# Mutating a minibinder against a YqgF-like resolvase

The target is a Holliday junction-type resolvase, a YqgF-like protein from Rhodanobacteraceae.

Target sequence: MSAALGARAGNVLGFDFGLRCIGVAVGTTLAASARPLTALTAHSGAPDWRELDALLRAWSPLALVVGLPLDGDGSEQPITRAARGFAGQMHQRYGLDVHLCDERHSSQEAARRFATQRAAGQRRKRDAAQLDALAAAVILESWLSETSCTRTCAT

Starting binder: STRERVRFYERRIARLQRIQAILFARQQRVLRQIQELQRDFPPDDRRAQRIIEELKERQYRLDRKLNRLLREIQRAFERLNREEDRLEREERAQ

Structure prediction before any mutation:
């Protein structure tokens, strides 16, 4: 799976799922870098699907990645189920593979948590959107790094 | 002052994000060139494959720059967040 994706030149979109806001980032399969792109307003985890459709058209990604917000001990939270639901909706709508990225790996997760903590207490909407998009980029970079080096996405 | 440091980091982030956009655009052009060659030539075309490998090397160099830049942006946001928290505490104490 990931070896075939790593051989194809193309874009991947990554998502930092949240009930009120979904961060979006873009990266490439022949590299392990990601760039913050934008953030989508969400209502109970539901984005404006027209905005997401436009991103899919603009970037024509080969695959999608969603950060999976597990508790530190690996147990699921209500937001975990919502993130899985979001991934399923994208798979159904776009016909693309959607990979779930376990966020418990400490260095990337710690950096992501720091960035997103400011979004929860933020003073301006623009700062929150930038932090959410940055978190998505960290998630996507982590996933791309693992995919380009090893096949670990089955777990 | 704390307010001056907040403005400094806001400007630094904006500048880093502009550089990020430029480098990412270059990476996207390289990606398109690889995609076009892979579409237009069979995989046993030696000249096309040589050009693809040169483009992949260029892609790797851009990737390293973009990875470092992402870390710089993260650090700048961390600094900004700390200064904004400090400013908020200073303003409440007045």
């Amino acid at each position: 799976m990931s070896a075939a994706l790593g051989a194809r030149a193309g874009n991947v979109l990554g998502f930092d799922f949240g009930l009120r806001c979904i961060g979006v980032a873009v990266g490439t399969t022949l590299a392990a870098s990601a760039r913050p792109l934008t953030a989508l307003t969400a209502h109970s985890g539901a984005p404006d699907w027209r905005e997401l459709d436009a991103l899919l058209r603009a970037w024509s990604p080969l695959a999608l990645v969603v950060g999976l917000p597990l508790d530190g001990d690996g147990s699921e939270q209500p937001i975990t189920r919502a993130a899985r639901g979001f991934a399923g909706q994208m798979h159904q709508r776009y016909g693309l593979d959607v990979h779930l990225c376990d966020e418990r790996h400490s260095s990337q997760e710690a950096a992501r948590r720091f960035a997103t903590q400011r979004a929860a207490g933020q003073r301006r909407k623009r700062d929150a959107a930038q932090l959410d998009a940055l978190a998505a980029a960290v998630i996507l970079e982590s996933w791309l790094s693992e995919t380009s080096c090893t096949r670990t996405c089955a777990t | 002052s704390t307010r001056e440091r907040v403005r400094f980091y806001e400007r630094r982030i904006a500048r880093l994000q502009r550089i990020q956009a430029i480098l990412f655009a270059r990476q996207q052009r390289v990606l398109r060139q690889i995609q076009e060659l892979q579409r237009d030539f069979p995989p046993d075309d030696r000249r096309a494959q040589r050009i693809i490998e040169e483009l992949k090397e260029r892609q790797y160099r851009l990737d390293r720059k973009l990875n470092r830049l992402l870390r710089e942006i993260q650090r700048a946001f961390e600094r900004l967040n700390r200064e904004e928290d400090r400013l908020e505490r200073e303003e409440r104490a007045q």

All structures and outcomes here are computed predictions, and none has been measured experimentally.

## Round 1

Problem: What do I51→R and N81→S, both in helix 2, do to the starting binder?

Solution: The variant is predicted to bind more tightly and becomes the current lead. Position 51 has no lasting target contact before or after. N81 rests against target F114, whereas the smaller S81 hydrogen bonds to target Q117. That bond may explain the gain, but the two mutations are not tested separately.

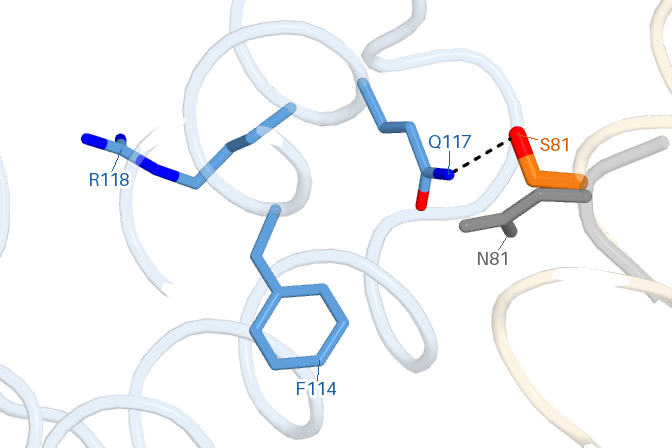
N81→S near target F114, Q117 and R118, with the old side chain gray, the new one orange and target residues blue. Only one of the repeated predictions is pictured each time, with dashes for its possible hydrogen bonds; the text goes by what most predictions agree on, which may be fewer bonds.

## Round 2

Problem: How does the lead respond to Q20→F and Q35→H in helix 1?

Solution: Predicted binding is far weaker, so both are dropped. In the lead, Q20 lies against target R35, and Q35 hydrogen bonds to the backbone of target A9. The variant cannot be placed reliably on the target, so its contacts offer no explanation.

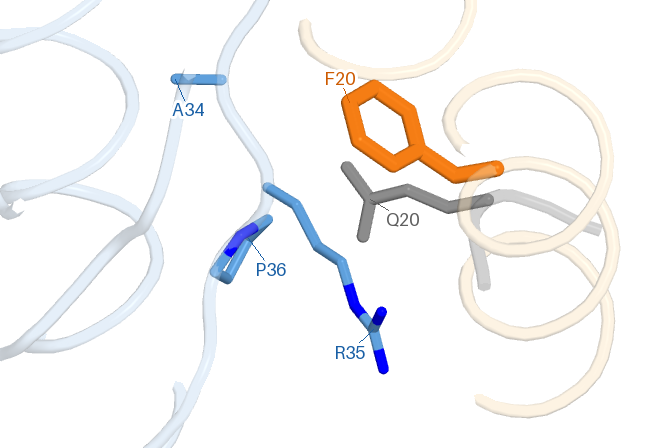
Q20→F, with target A34, R35 and P36.

## Round 3

Problem: What happens with Q20→E in helix 1 and Q74→E in helix 2?

Solution: This pair is predicted to bind much more weakly, and the lead stands. E20 only grazes target R35, despite their opposite charges. Position 74 leaves target F114, L134 and V138 for R113 as the binder shifts. A charge probably suits that hydrophobic patch poorly, though either mutation could be responsible.

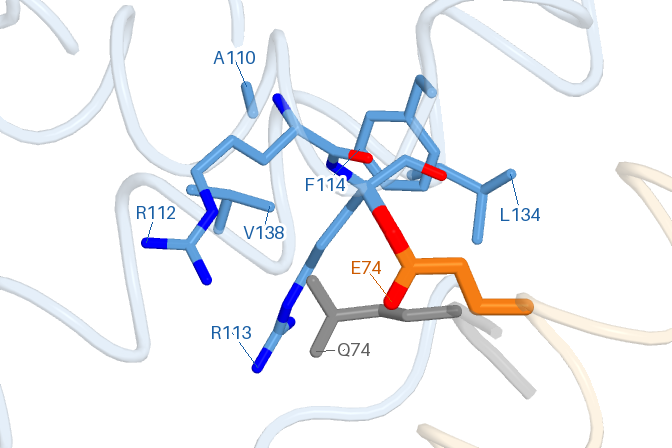
Q74→E, with target residues including R113, F114, L134 and V138.

## Round 4

Problem: What is the effect of L31→A in helix 1?

Solution: Much weaker binding is predicted, and L31 stays. The leucine sits against target A9, G10 and T28, while the alanine variant has no dependable modelled placement. These small target residues plausibly need a larger hydrophobic partner to fill the space beside them.

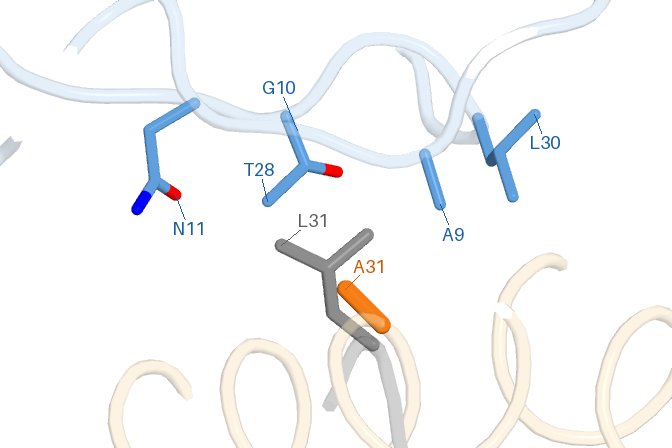
L31→A laid onto the earlier design's pose, near target A9, G10 and T28.

## Round 5

Problem: How does L70→Y in helix 2 fare?

Solution: It is predicted to bind more weakly and is set aside. L70 touches target L134, A137, V138 and E141, but Y70 meets target P36 in a shifted pose. Binder Q20, L31 and I34 lose contacts, although others form. The bulky ring may not fit where leucine sits.

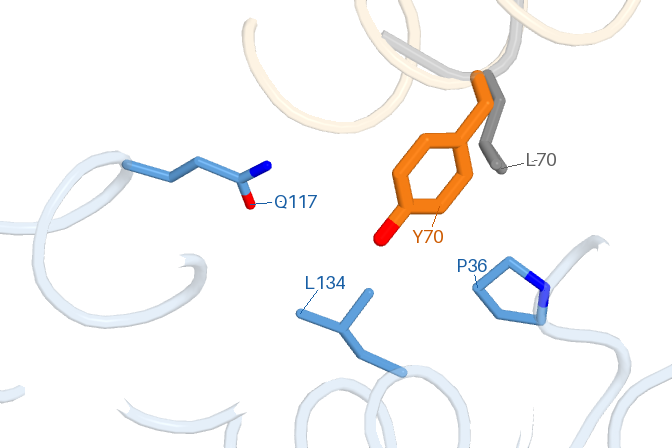
L70→Y with the old binder laid onto the new pose, showing target P36, Q117 and L134.

## Round 6

Problem: What follows from Q20→M in helix 1?

Solution: Predicted binding is about the same, and the lead keeps Q20. Methionine lies against target R35 as glutamine does, suggesting that this contact does not need an amide.

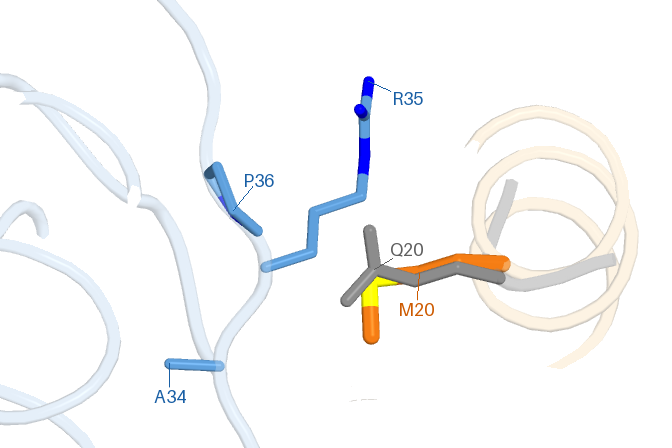
Q20→M beside target A34, R35 and P36.

## Round 7

Problem: How does Q35→M in helix 1 compare with the lead?

Solution: The variant is predicted to bind far more weakly and is discarded. M35 still touches target A9 but cannot reproduce glutamine's hydrogen bond to its backbone. With no other contact changing, that bond is the likely reason Q35 matters.

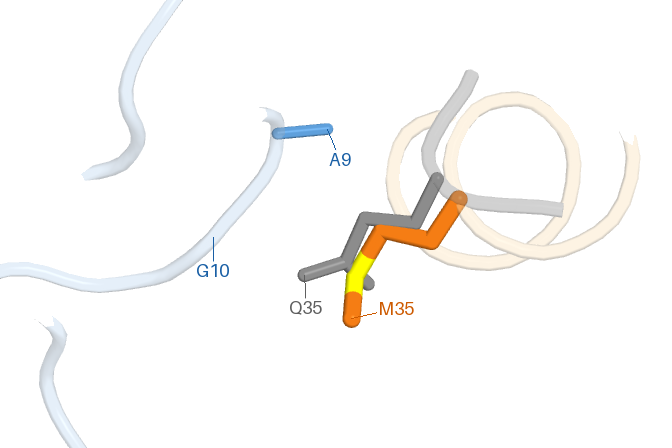
Q35→M beside target A9 and G10.

## Round 8

Problem: What if Q20→M in helix 1 is combined with N67→M in helix 2?

Solution: Modelled binding is essentially unchanged, and neither is kept. M20 again meets target R35. M67 gives up a hydrogen bond to the backbone of target A32 but lies against both A32 and S33. The added packing may offset the lost bond.

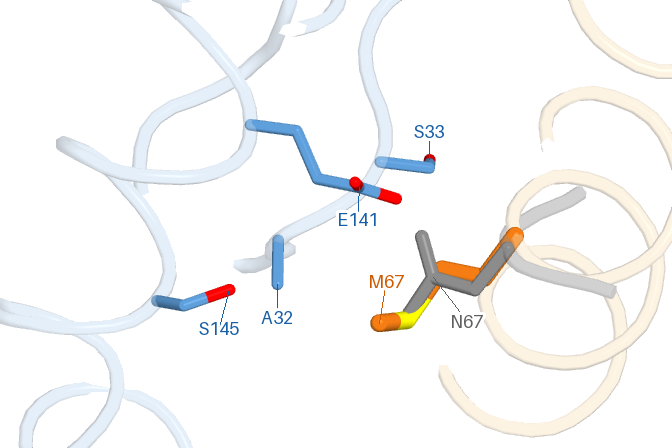
N67→M with target A32, S33, E141 and S145.

## Round 9

Problem: What does F24→W in helix 1 do?

Solution: The variant is expected to bind about as tightly as the lead, which retains F24. Both rings contact target V26 and R35. Tryptophan loses target W59 but reaches G27, T28 and A34, so this surface appears to accept either aromatic side chain.

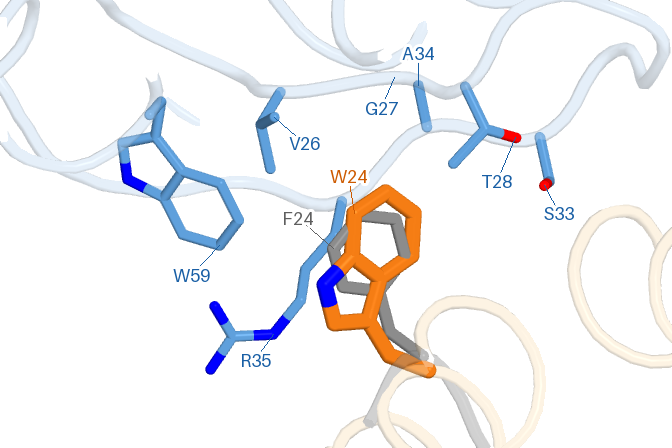
F24→W among target residues including V26, T28, R35 and W59.

## Round 10

Problem: How does the lead respond to Q59→V in helix 2?

Solution: Tighter binding is predicted, making this the current lead. Q59 only brushes target T28 and L30, whereas valine settles against L30. The binder shifts, its K56 and Y60 also meet L30, and its D63 forms a salt bridge with target R35. Binder Q20, L31 and I34 lose contacts. The hydrophobic pairing and new salt bridge probably outweigh those losses.

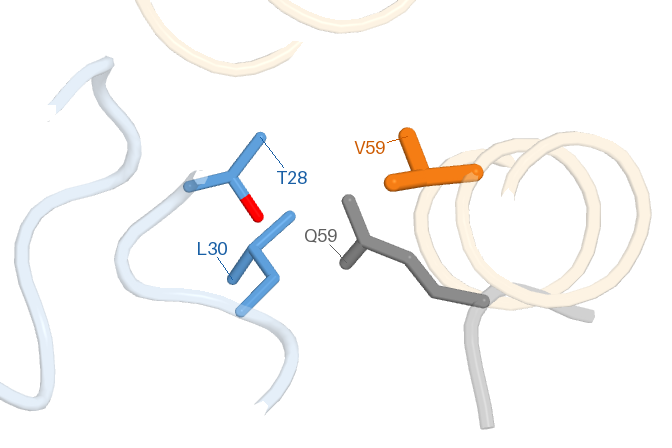
Q59→V beside target T28 and L30.

## Round 11

Problem: What happens with Y60→H and S81→D, both in helix 2?

Solution: The pair is predicted to bind much more weakly, so neither carries forward. H60 loses tyrosine's contact with target L30. In the lead, S81 now hydrogen bonds to target R126 and D127, but D81 lies against target Q117 in an altered pose. Lost hydrophobic packing, repulsion from D127, or both could be responsible.

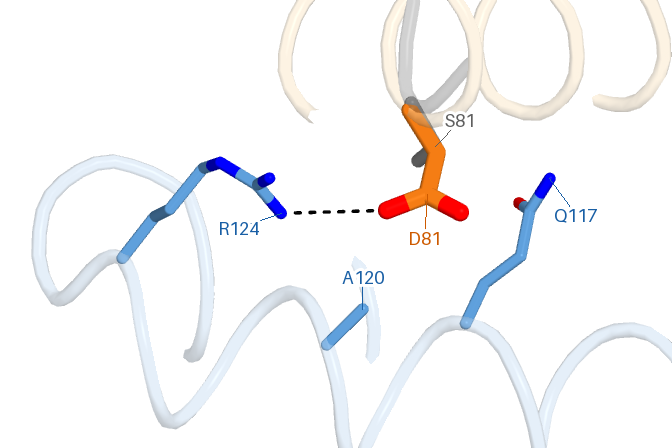
S81→D with the old binder laid onto the new pose, showing target Q117, A120 and R124.

## Round 12

Problem: What is the effect of L70→S in helix 2?

Solution: This variant is predicted to bind more tightly and takes over as the current lead. L70 by now rests on target P36, while serine only skims R35 and P36. Binder N67 gains a hydrogen bond to target S33, and binder E88 a salt bridge to target R123, although binder L31 and S81 lose contacts. A small side chain may let the helix seat more favorably, which also fits the tyrosine result.

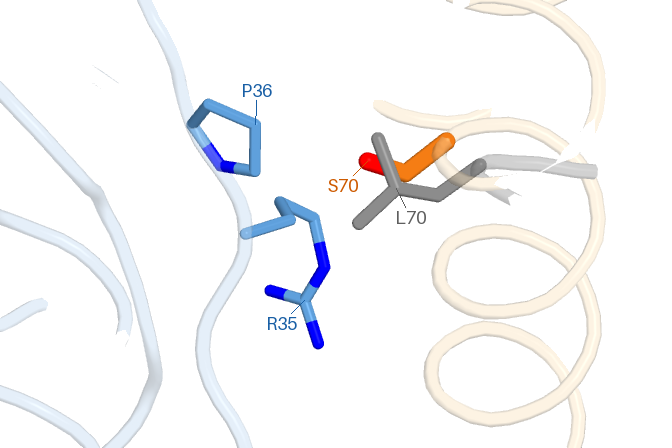
L70→S beside target R35 and P36.

## Round 13

Problem: How does D85→A, toward the end of helix 2, fare?

Solution: Predicted binding is far weaker, and D85 stays. Aspartate forms salt bridges with target R123 and R124, whereas alanine makes no lasting contact. The pose shifts, binder F77 and L80 leave target R126, and binder S81 loses its bond to target D127. The negative charge seems to anchor this end of the helix.

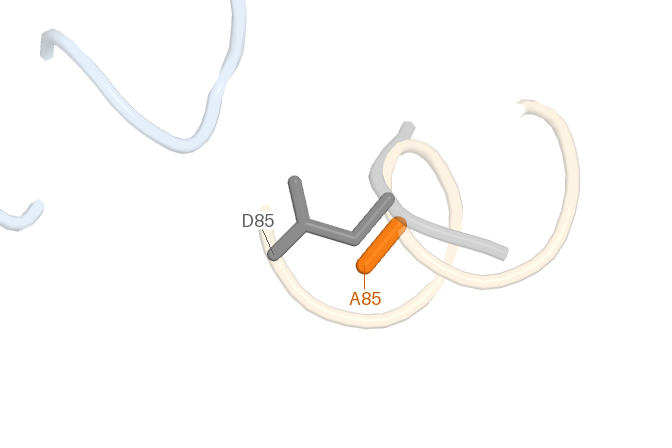
D85→A with the old binder laid onto the new pose and no target residue near enough to draw.

## Round 14

Problem: What do F24→A in helix 1 and L66→F in helix 2 do together?

Solution: They are predicted to weaken binding and are dropped. F24 spans target V26, R35, L37 and W59, while alanine reaches only W59. F66 still touches target R35, but binder N67 loses its hydrogen bond to that arginine. Lost aromatic packing is a plausible cause, though F66 may contribute.

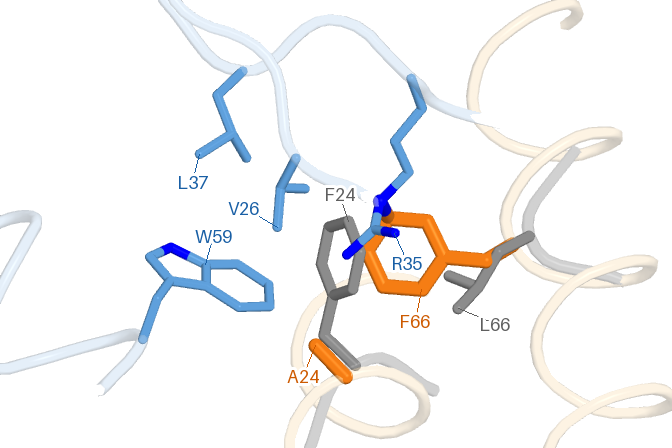
F24→A and L66→F with target V26, R35, L37 and W59.

## Round 15

Problem: What follows from L66→G in helix 2?

Solution: The variant is predicted to bind more weakly, so L66 remains. Glycine hardly reaches target R35, which leucine lies against. Some contacts form elsewhere, but binder N67 loses its bond to R35 and binder F24 leaves target V26. Leucine may help position the arginine, and glycine may also destabilize the helix.

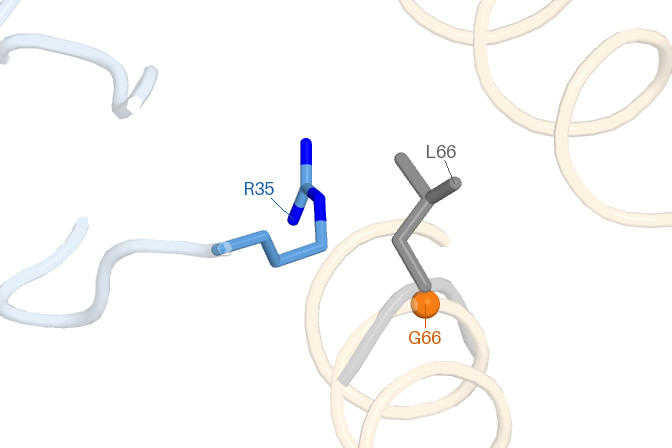
L66→G beside target R35.

## Round 16

Problem: How does Q38→D in helix 1 compare with the lead?

Solution: Computed binding hardly changes, and Q38 is retained. Glutamine hydrogen bonds to the backbone of target A7 and A9, while the shorter aspartate has no persistent contact. Binder Q28 also loses its bond to target N11, and binder L31 regains target A9. The contacts do not explain why these losses cost so little.

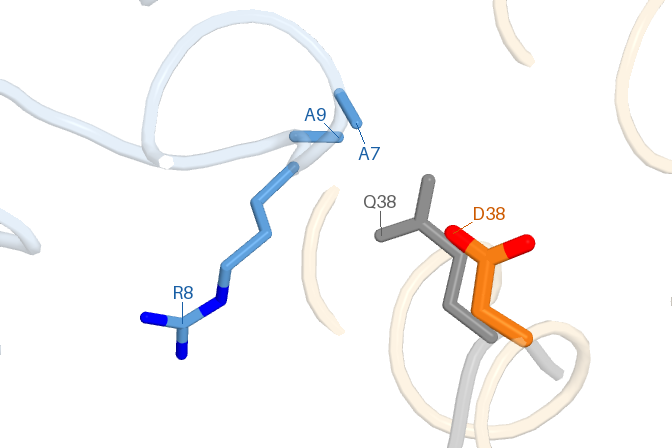
Q38→D near target A7, R8 and A9.

## Round 17

Problem: What does Q28→R in helix 1 do?

Solution: It is predicted to bind about equally well, and the lead stands. Arginine keeps the contact with target W59 but loses the hydrogen bond to target N11. Gains elsewhere, including a bond from binder S81 to target R126, may compensate.

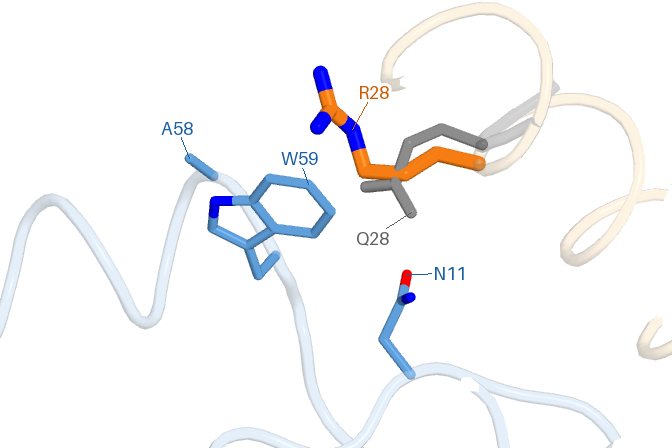
Q28→R with target N11, A58 and W59.

## The resulting design

The best design is the lead from round 12, carrying I51→R, Q59→V, L70→S and N81→S. It is predicted to bind far more tightly than the starting binder, and its interface is modelled with confidence.

Final binder: STRERVRFYERRIARLQRIQAILFARQQRVLRQIQELQRDFPPDDRRAQRRIEELKERVYRLDRKLNRLSREIQRAFERLSREEDRLEREERAQ

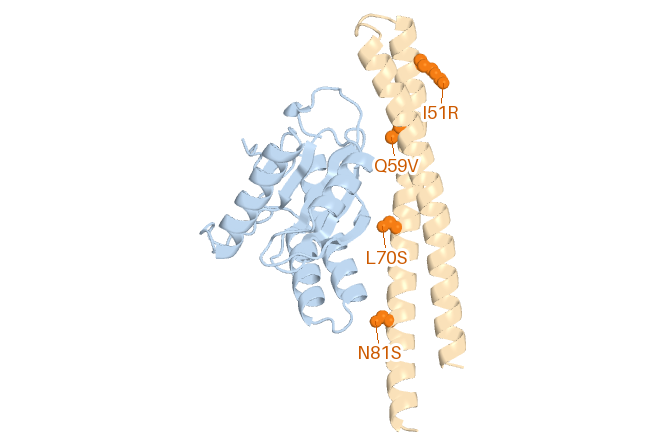
The whole final complex, with the target pale blue, the binder pale orange and side chains that differ from the start as orange spheres.

## What this target wants from a binder

On binder helix 1, the predictions favor glutamine at 35 to bond with the backbone of target A9, a leucine-sized hydrophobic side chain at 31 against target G10, and probably an aromatic ring at 24 over target V26 and R35. Positions 20, 28 and 38 tolerate methionine, arginine and aspartate, respectively.

On helix 2, they favor valine at 59, joining K56 and Y60 around target L30. Binder D63, L66 and N67 engage target R35 through charge, packing and hydrogen bonding, with a small serine preferred nearby at 70. Further along, binder S81 bonds to target D127, while the acidic E84, D85 and E88 pair with the target's R123, R124 and R126 cluster.

The predictions argue against trimming binder L31 or L66, removing the amide at 35 or the charge at 85, and placing tyrosine at 70. Acidic residues at 74 and 81 also look risky, although each is tested only alongside another mutation.